# A minibinder against the methyltransferase TrmY

The starting design is a helical minibinder of 84 residues. It lays its first helix across strands and a helix of its target, bacterial tRNA (pseudouridine(54)-N(1))-methyltransferase TrmY, while its other segments meet nearby loops.

Target sequence: MRFFVLRARKGPTSPAAVGRAMGYPDHFEVIAHSVVSALMISKQTRNDVVFHVVLEGSPVPPVTVTFNSASMGSLGGFDEASIADVFRRILKPAADLTKEEQLEVEPGIQLCKISFEALIRGLSGRMPVYILDKKGDDIRSAKFTGDCAFIFTDHIPMQKKTLSLLKRLGVRGLSLGPKVLFAAHCITVVHNELDRREAVG

Starting design: SKKIRFKYPETSFIINEILSVGISKAKSKQKKEGQKELSEAANAMLNYKKSKKILKKIFKKYEPTLIKYGLPKQAKEIKKKLSQ

This is the structural model for those sequences.
């Protein structure tokens, strides 16, 4: 299983907020593109991915949406508008969730109030966790021998306290190459490296 | 078979994720690994202390699955915990 985490600092946390975010390339577009890159290949849904989208925008942050590609149905399309319709549906109960509550809103799609930091604490106790870093280990030489988690963010820099926590939890830096790529493109690069290793072995 | 042991306090999120992933693996080529993860989740449910109401909801959803994948003893233990 491949675990992907997108931290969306401006990600909408209600159906109405999705509608307002759709007119703006940086608020919802990164989420929509990352959903497609994490969960899909050409004309097919992957079956070995868990994708966590941590929404930290108004009105009720945090809201974490979890997609299990092995058990989810069709998203209805691959364009931003189709993905926005998915988020409008699944965010309806977000304001009424309690902190320990997990809700399966659609097959393979779950909603909860877990924060980014709490999510990474949980993952780091179960599997190796990576964050993209130009100074990190080259992905081509890194060893992936089981379940692994990969952290992606929007363009907003993480606070120093958050980066220090990730290091203390054993989160490792990973370099994909010399260029800074969009989050969705980074997800595709990670997938391609893992896909190539599975094809060999 | 090769997974990191549960190192952090049990939360409903962690328990539910391990259950969901374990089921997906148990239905796939990784059946033994999925069963091991389901066993780890059942143990986490036995140690879960934050909310009996939340644990009852998780157990109601997953009890048949625990039995199906070879964990009827652990399912009985969780059921006992919830009835006390």
């Amino acid at each position: 299983m491949r675990f992907f985490v997108l931290r969306a600092r401006k990600g909408p946390t209600s159906p109405a907020a999705v509608g307002r975010a759709m007119g703006y390339p940086d608020h919802f577009e990164v989420i929509a593109h990352s959903v497609v890159s994490a969960l899909m290949i050409s004309k097919q849904t992957r079956n070995d991915v868990v994708f966590h989208v941590v929404l930290e925008g108004s009105p009720v942050p945090p809201v974490t949406v979890t997609f299990n590609s092995a058990s989810m149905g069709s998203l209805g399309g691959f364009d931003e508008a189709s993905i926005a319709d998915v988020f409008r549906r699944i965010l309806k109960p977000a304001a009424d969730l309690t902190k320990e509550e997990q809700l399966e809103v659609e097959p393979g799609i779950q909603l909860c109030k877990i924060s980014f930091e709490a999510l990474i604490r949980g993952l780091s106790g179960r599997m190796p966790v990576y964050i993209l870093d130009k100074k990190g280990d080259d992905i081509r030489s890194a060893k992936f021998t089981g379940d692994c988690a990969f952290i992606f963010t929007d363009h907003i820099p993480m606070q120093k306290k958050t980066l220090s926590l990730l290091k203390r939890l054993g989160v490792r830096g990973l370099s994909l190459g010399p260029k800074v790529l969009f989050a969705a493109h980074c997800i595709t690069v990670v997938h391609n490296e893992l896909d190539r290793r599975e094809a060999v072995g | 078979s090769k997974k990191i042991r549960f190192k952090y306090p049990e939360t409903s999120f962690i328990i539910n994720e391990i259950l969901s992933v374990g089921i997906s693996k148990a239905k796939s080529k990784q059946k033994k690994e999925g069963q091991k993860e389901l066993s780890e989740a059942a143990n986490a449910m036995l140690n879960y202390k934050k909310s009996k109401k939340i644990l009852k909801k998780i157990f109601k959803k997953y009890e048949p699955t625990l039995i199906k994948y070879g964990l009827p003893k652990q399912a009985k233990e969780i059921k006992k915990k919830l009835s006390q």

All structures and binding outcomes here are computed predictions, with no affinity measurements behind them. Each variant is compared with the template, the best design so far. Residues belong to the binder unless marked as the target's.

## The first helix and its polar flanks

What do Ser24Gly, Tyr48Leu and Lys50Glu do? Ser24 hydrogen-bonds to target Asn68, while Tyr48 hydrogen-bonds to target Glu100 and Lys50 forms a salt bridge with it.

Prediction: The variant comes out far behind, with no reliable placement on the target. Removing two hydrogen-bonding groups and facing one acid with another may both contribute.

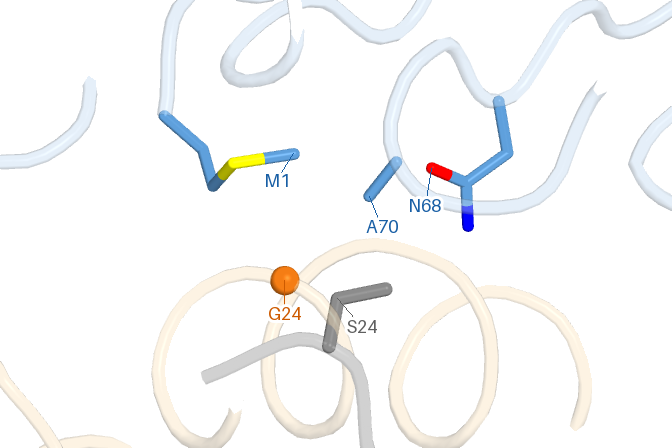
Ser24Gly near target Met1, Asn68 and Ala70, with the old side chain gray, the new orange and target residues blue. These views use one predicted model apiece and draw its polar contacts as dashes; the text counts only contacts that most of the models share.

How do Ile14Val, Glu17Pro, Lys50Glu and Lys57Arg fare? Ile14 touches target Gly122, and Glu17 meets target Phe3, His52 and Arg126. Lys50 and Lys57 pair with target Glu100 and Glu101, respectively.

Prediction: They are predicted to destabilize the complex severely, leaving its geometry uncertain. Proline probably disrupts the first helix, though the charge reversal is also suspect.

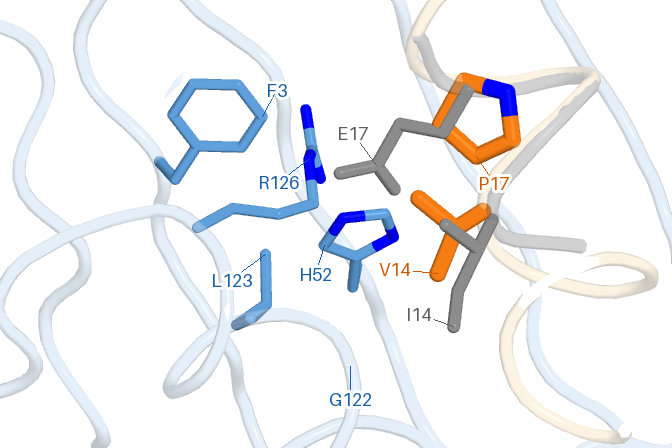
Glu17Pro and Ile14Val, overlaid on the earlier pose, near target Phe3, His52 and Gly122.

What follows from Glu17Arg, Ile18Tyr and Tyr48Val? Glu17 forms a salt bridge with target Arg126, Ile18 rests against that arginine, and Tyr48 bonds to target Glu100.

Prediction: Predicted binding is much weaker, and no convincing arrangement emerges. Arg17 could repel target Arg126, and valine cannot replace the tyrosine's hydrogen bond.

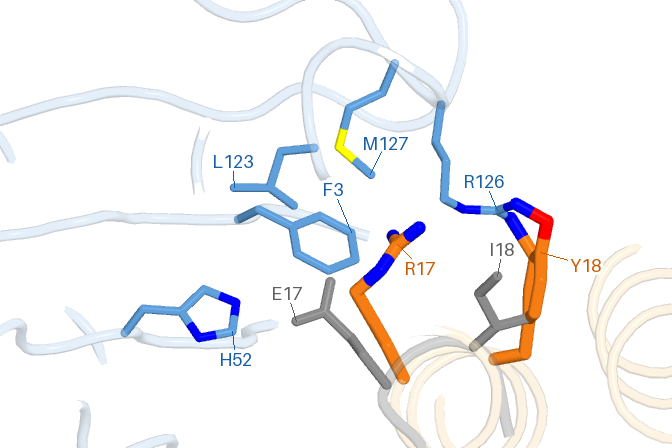
Glu17Arg and Ile18Tyr near target Phe3, His52 and Arg126.

What about Ile14Leu, Glu33Tyr, Glu37Gln and Lys57Gly? Ile14 touches target Gly122, both glutamates lie near the like-charged target Asp147, and Lys57 pairs with target Glu101.

Prediction: The variant underperforms badly in silico and cannot be placed with confidence. Glycine may loosen the third helix, outweighing any relief from repulsion.

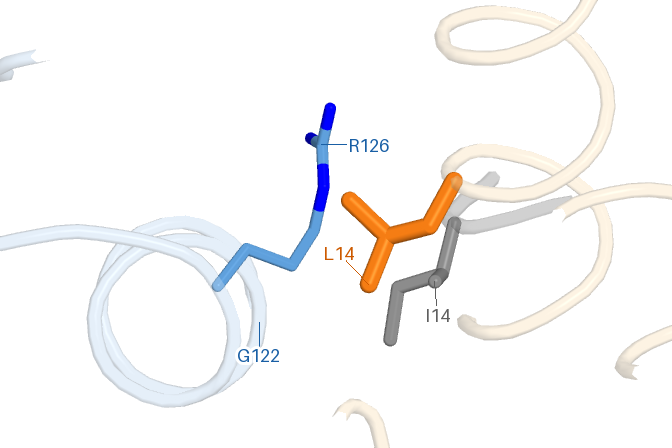
Ile14Leu near target Gly122 and Arg126.

How does the complex respond to Ile4Ser, Asn16Asp, Glu17Leu and Leu82Ile? Ile4 touches target Gly125 and Arg126, and Asn16 target Gln102. Glu17 meets target Phe3, His52 and Arg126; Leu82 has no stable contact.

Prediction: The variant comes out ahead and becomes the template. Leu17 lies against target Phe3 and His52, Asp16 hydrogen-bonds to target Gln110, and Glu40 now pairs with target Arg126. Ser4 and Ile82 make no lasting contact. Leucine plausibly suits this aromatic patch better than a charge, though no substitution is isolated.

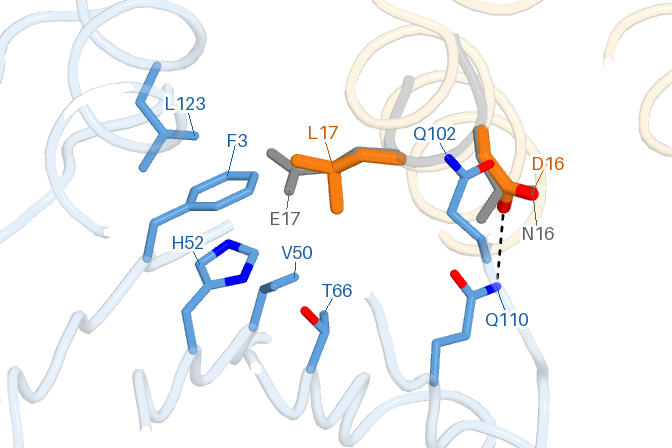
Glu17Leu and Asn16Asp near target Phe3, His52 and Gln110.

## The amino-terminal loop and the central contact

Does Ser4Glu matter? Ser4 has no steady partner on the target.

Prediction: It is predicted to be neutral, and the template stays. Glu4 also finds no partner, which probably explains the indifference.

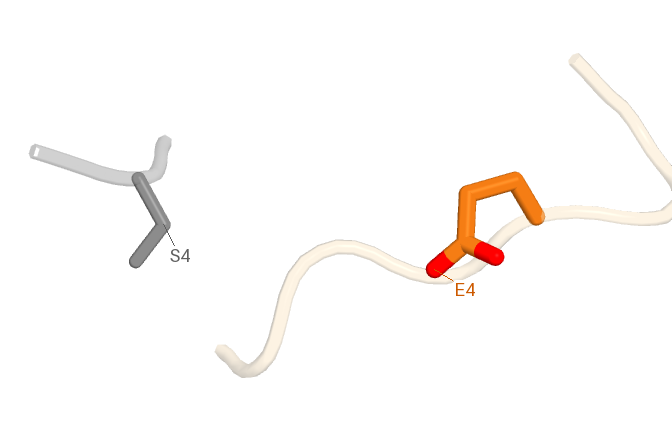
Ser4Glu, with the old binder overlaid on the new pose and no target residue close enough to draw.

What is the effect of Phe13Val, Ile14Glu and Ile54Tyr? Phe13 nestles among target His52, Gln102, Cys112, Ile114 and Leu119. Ile14 touches target Gly122, and Ile54 target Glu100.

Prediction: The set is predicted to be strongly deleterious, with no dependable binding mode. Shrinking one nonpolar side chain and charging its neighbor probably undermines the central packing.

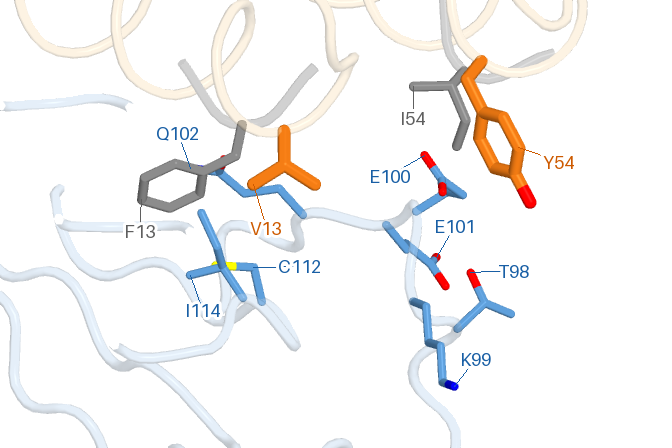
Phe13Val and Ile54Tyr near target Glu100, Cys112 and Ile114.

What does Phe13Leu do alone? The ring of Phe13 spans those same target residues, from His52 to Leu119.

Prediction: Predicted binding is far weaker. Leu13 retains only target Cys112 and Ile114, and Ser24 loses its bond to target Asn68. Leucine appears too small to fill the site.

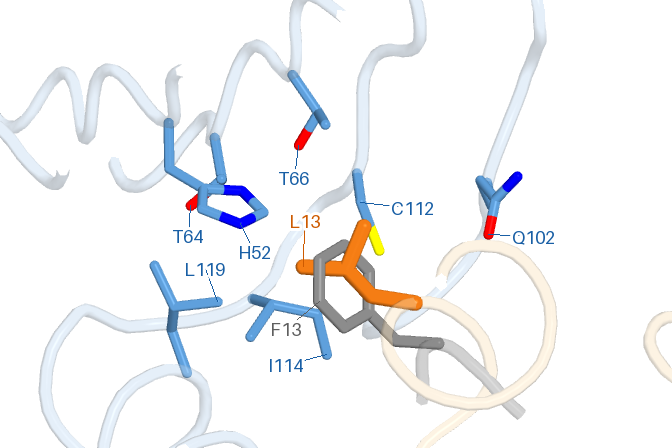
Phe13Leu near target His52, Cys112, Ile114 and Leu119.

How do Lys3Thr, Glu37Met and Ile54Asn compare? Lys3 has no stable contact, Glu37 lies near target Asp147, and Ile54 leans on target Glu100.

Prediction: The variant comes out behind. Thr3 remains unengaged, Met37 merely brushes target Arg126, and Asn54 grazes target Glu100 and Glu101. Looser packing at position 54 may be responsible.

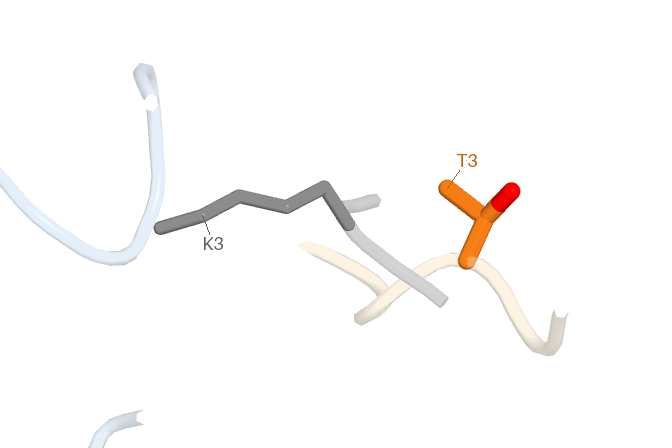
Lys3Thr, with the old binder overlaid on the new pose and no target residue within drawing range.

What happens with Ser4Asp, Phe13Asp, Lys25Leu and Ile54Ala? Ser4 is unengaged, Phe13 fills the site around target Ile114, Lys25 touches target Met1 and pairs with target Asp147, and Ile54 meets target Glu100.

Prediction: They are predicted to destabilize the complex greatly, and no trustworthy pose results. Burying aspartate in a largely nonpolar site is a likely cost, alongside the forfeited salt bridge.

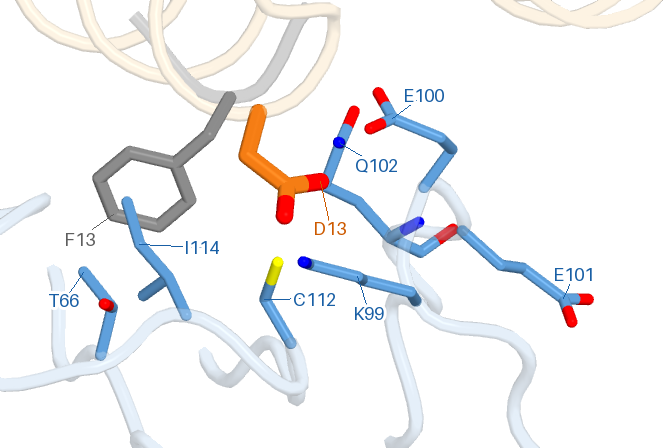
Phe13Asp, overlaid on the earlier pose, near target Gln102, Cys112 and Ile114.

## Around the target helix

Where do Tyr8Met, Ile14Phe and Glu37Asp lead? Tyr8 has no steady contact in this template, Ile14 touches only target Gly122, and Glu37 sits near target Asp147.

Prediction: The variant outperforms the template in silico and replaces it. Phe14 reaches target Ile114, Leu119, Gly122 and Leu123. Asp37 gains a salt bridge to target Arg126, though still near Asp147, and Met8 skims that arginine. Glycine's lack of a side chain plausibly leaves room for the ring, but the credit cannot be divided.

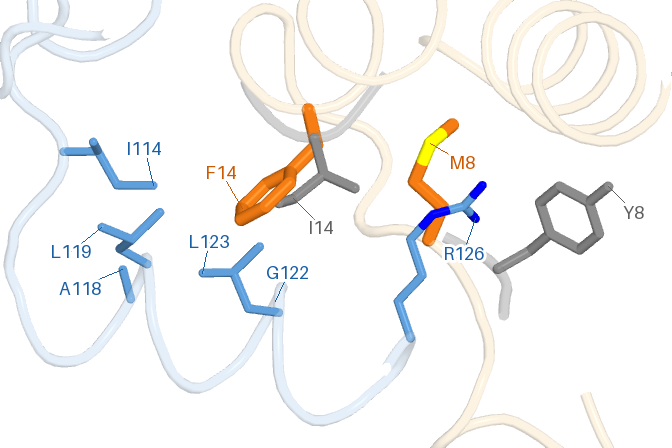
Ile14Phe and Tyr8Met near target Leu119, Gly122, Leu123 and Arg126.

How do Pro9Ala, Leu17Tyr and Lys61Thr perform? Pro9 rests on target Gly122, Leu17 on target Phe3 and His52, and Lys61 pairs with target Glu104.

Prediction: The variant falls far behind. Tyr17 adds contact with target Leu123 and a hydrogen bond to target His52, but Ala9 and Thr61 lose their partners. Those losses, with fewer contacts around target Glu100, may outweigh the gain.

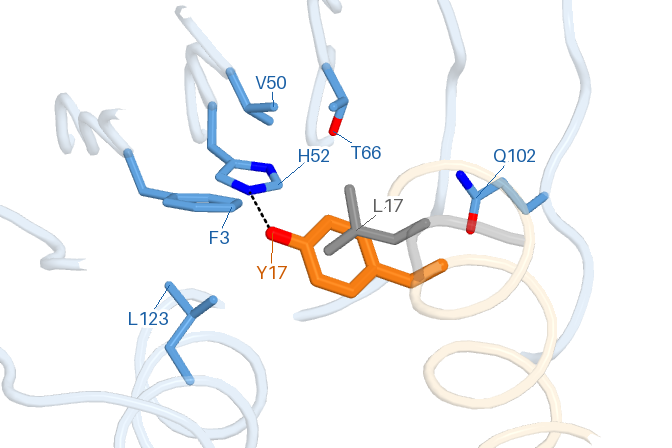
Leu17Tyr near target Phe3, His52 and Leu123.

## The target strands and adjoining loops

What comes of Phe13Tyr, Ser24Thr and Ile54Tyr? Phe13 contacts target His52, Cys112, Ile114 and Leu119; Ser24 bonds to target Asn68; Ile54 lies against target Glu100 and Glu101.

Prediction: Predicted binding is much weaker. Tyr13 keeps its packing and adds hydrogen bonds to target His52 and Thr66. However, Thr24 trades its bond for contact with target Met1 and Ala70, and Tyr54 only grazes target Gln102, so the cost may lie at these flanks.

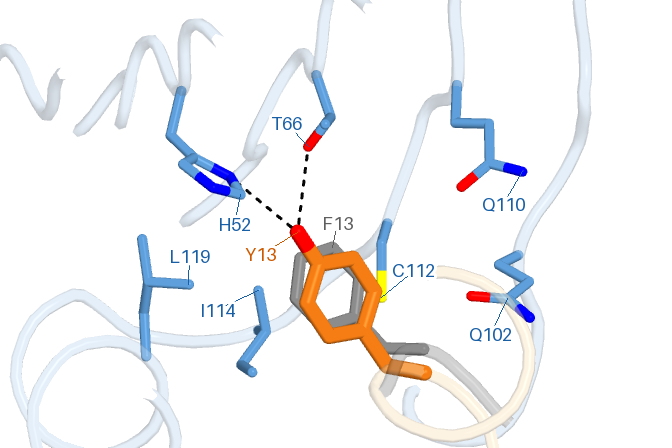
Phe13Tyr near target His52, Thr66 and Ile114.

And Arg5Tyr, Ser24Pro, Gln30Asn and Glu40Arg? Arg5 has no stable partner, Ser24 bonds to target Asn68, Gln30 brushes target Met1, and Glu40 pairs with target Arg126.

Prediction: Together they are predicted to be highly deleterious. Pro24 touches target Ala70, the other new residues are unengaged, and both salt bridges to target Arg126 disappear. Charge reversal and proline in a helix are plausible causes.

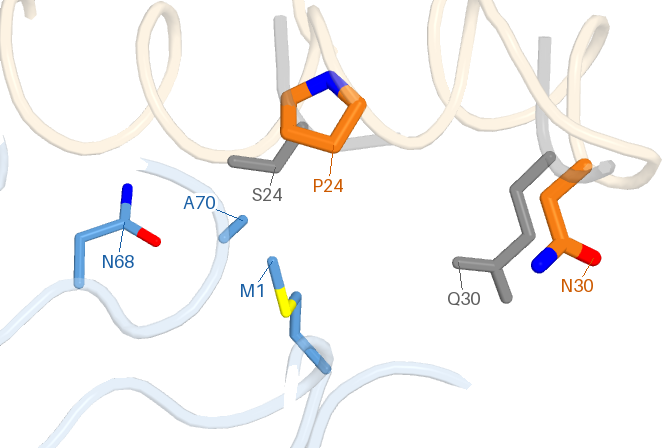
Ser24Pro and Gln30Asn near target Met1, Asn68 and Ala70.

What does Phe13Leu do with Phe14 beside it? Phe13 still contacts target His52, Cys112, Ile114 and Leu119.

Prediction: It again underperforms by a wide margin in silico. Leu13 misses target His52 and Leu119, and Leu17 slips from target Phe3 to Val50. The neighboring ring apparently cannot compensate.

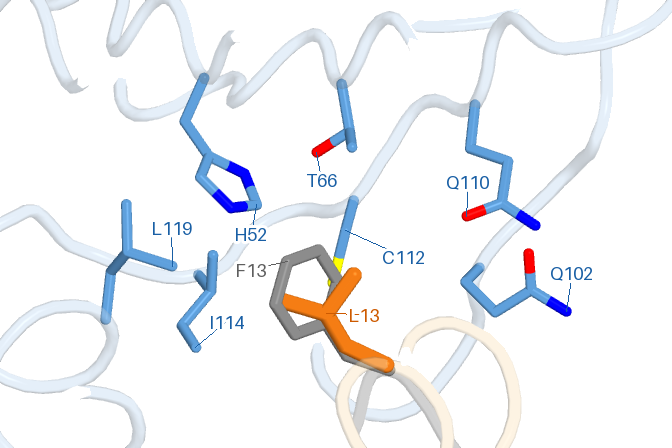
Phe13Leu near target His52, Cys112, Ile114 and Leu119.

How do Lys7Arg, Ser12Pro, Phe13Val and Ile54Ser fare? Lys7 skims target Gly125, Ser12 hydrogen-bonds to target Glu100, Phe13 occupies the central site, and Ile54 meets target Glu100 and Glu101.

Prediction: The variant comes out well behind. Arg7 loses contact, Val13 reaches only target Cys112 and Ile114, and Pro12 and Ser54 scarcely meet target Glu100. An underfilled site and lost hydrogen bonds probably compound each other.

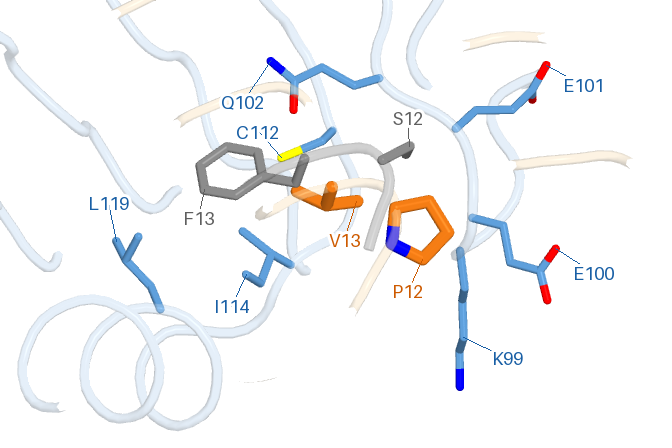
Phe13Val and Ser12Pro near target Glu100, Cys112 and Ile114.

What about Ser12Ile, Asp16Ile, Asp37Glu and Lys57Glu? Ser12 bonds to target Glu100, Asp16 to target Gln102 and Gln110, and Asp37 to target Arg126. Lys57 lightly touches target Gln102 and Leu103.

Prediction: They are predicted to destabilize the complex markedly. Ile12 and Glu57 lack partners, Ile16 merely rests on target Gln102, and Glu37 loses the salt bridge. This polar edge seems to need hydrogen bonds that isoleucine's side chain cannot supply.

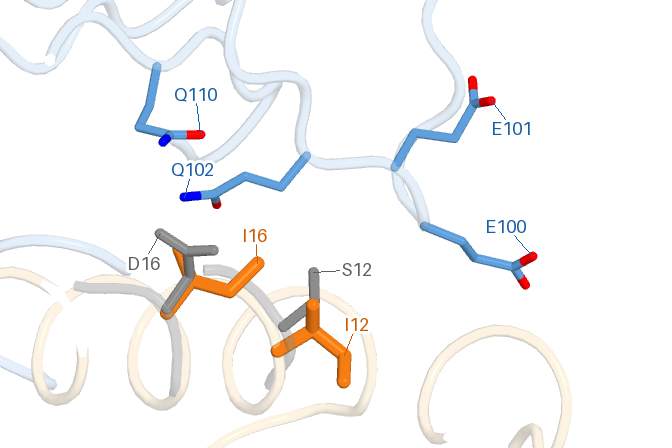
Asp16Ile and Ser12Ile near target Glu100, Gln102 and Gln110.

## The amino-terminal loop

What does Arg5His do? Arg5 makes no lasting contact with the target.

Prediction: It is predicted to be beneficial and is carried forward. The backbones of His5 and Phe6 hydrogen-bond to target Arg126, and Met8 settles against target Gly122 and Leu123. Removing a positive charge may let the loop approach that arginine.

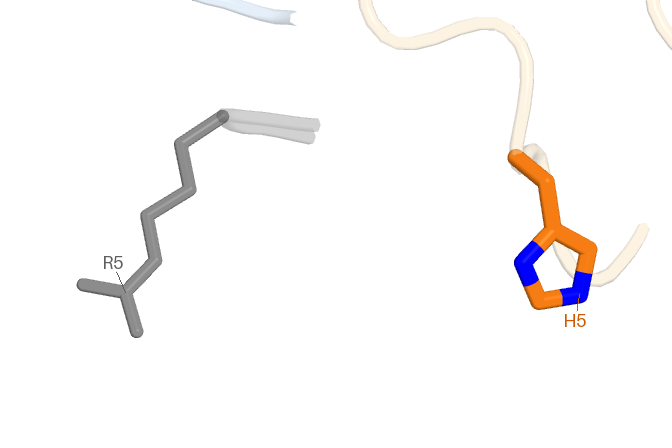
Arg5His, with the old binder overlaid on the new pose and no target residue close enough to draw.

## The whole interface

The Arg5His variant is the best overall, far ahead of the start in the prediction and with a confidently modelled interface. It also carries Ile4Ser, Tyr8Met, Ile14Phe, Asn16Asp, Glu17Leu, Glu37Asp and Leu82Ile.

Final design: SKKSHFKMPETSFFIDLILSVGISKAKSKQKKEGQKDLSEAANAMLNYKKSKKILKKIFKKYEPTLIKYGLPKQAKEIKKKISQ

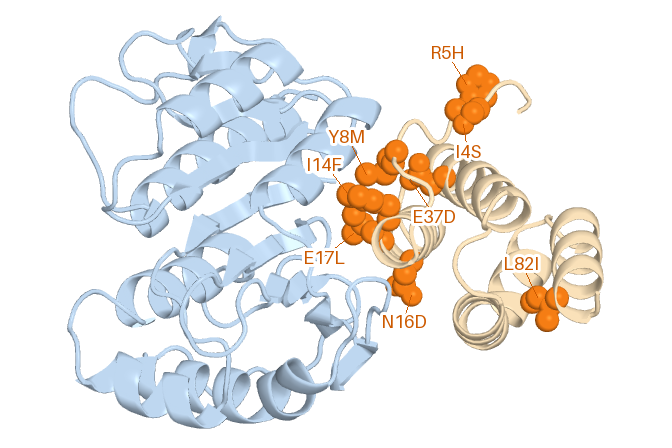
The final complex, target pale blue and binder pale orange, with side chains that differ from the start as orange spheres.

The predictions favor a nonpolar center: Phe13 between target His52 and Leu119, Phe14 over target Gly122, and Leu17 against target Phe3. The evidence is firmest for Phe13, since most other substitutions came in groups.

Around this center, they favor small polar residues: Ser12 for target Glu100, Asp16 for target Gln102 and Gln110, and Ser24 for target Asn68. Tyr48 and the nonpolar Ile54 also hold target Glu100, while Lys25 and Lys61 pair with target Asp147 and Glu104. Target Arg126 is best met by acids at positions 37 and 40 and by the backbone around His5.

The predictions argue against shrinking position 13 and, less certainly, against prolines in the first helix, positive charges near target Arg126, and giving up contacts to target Glu100.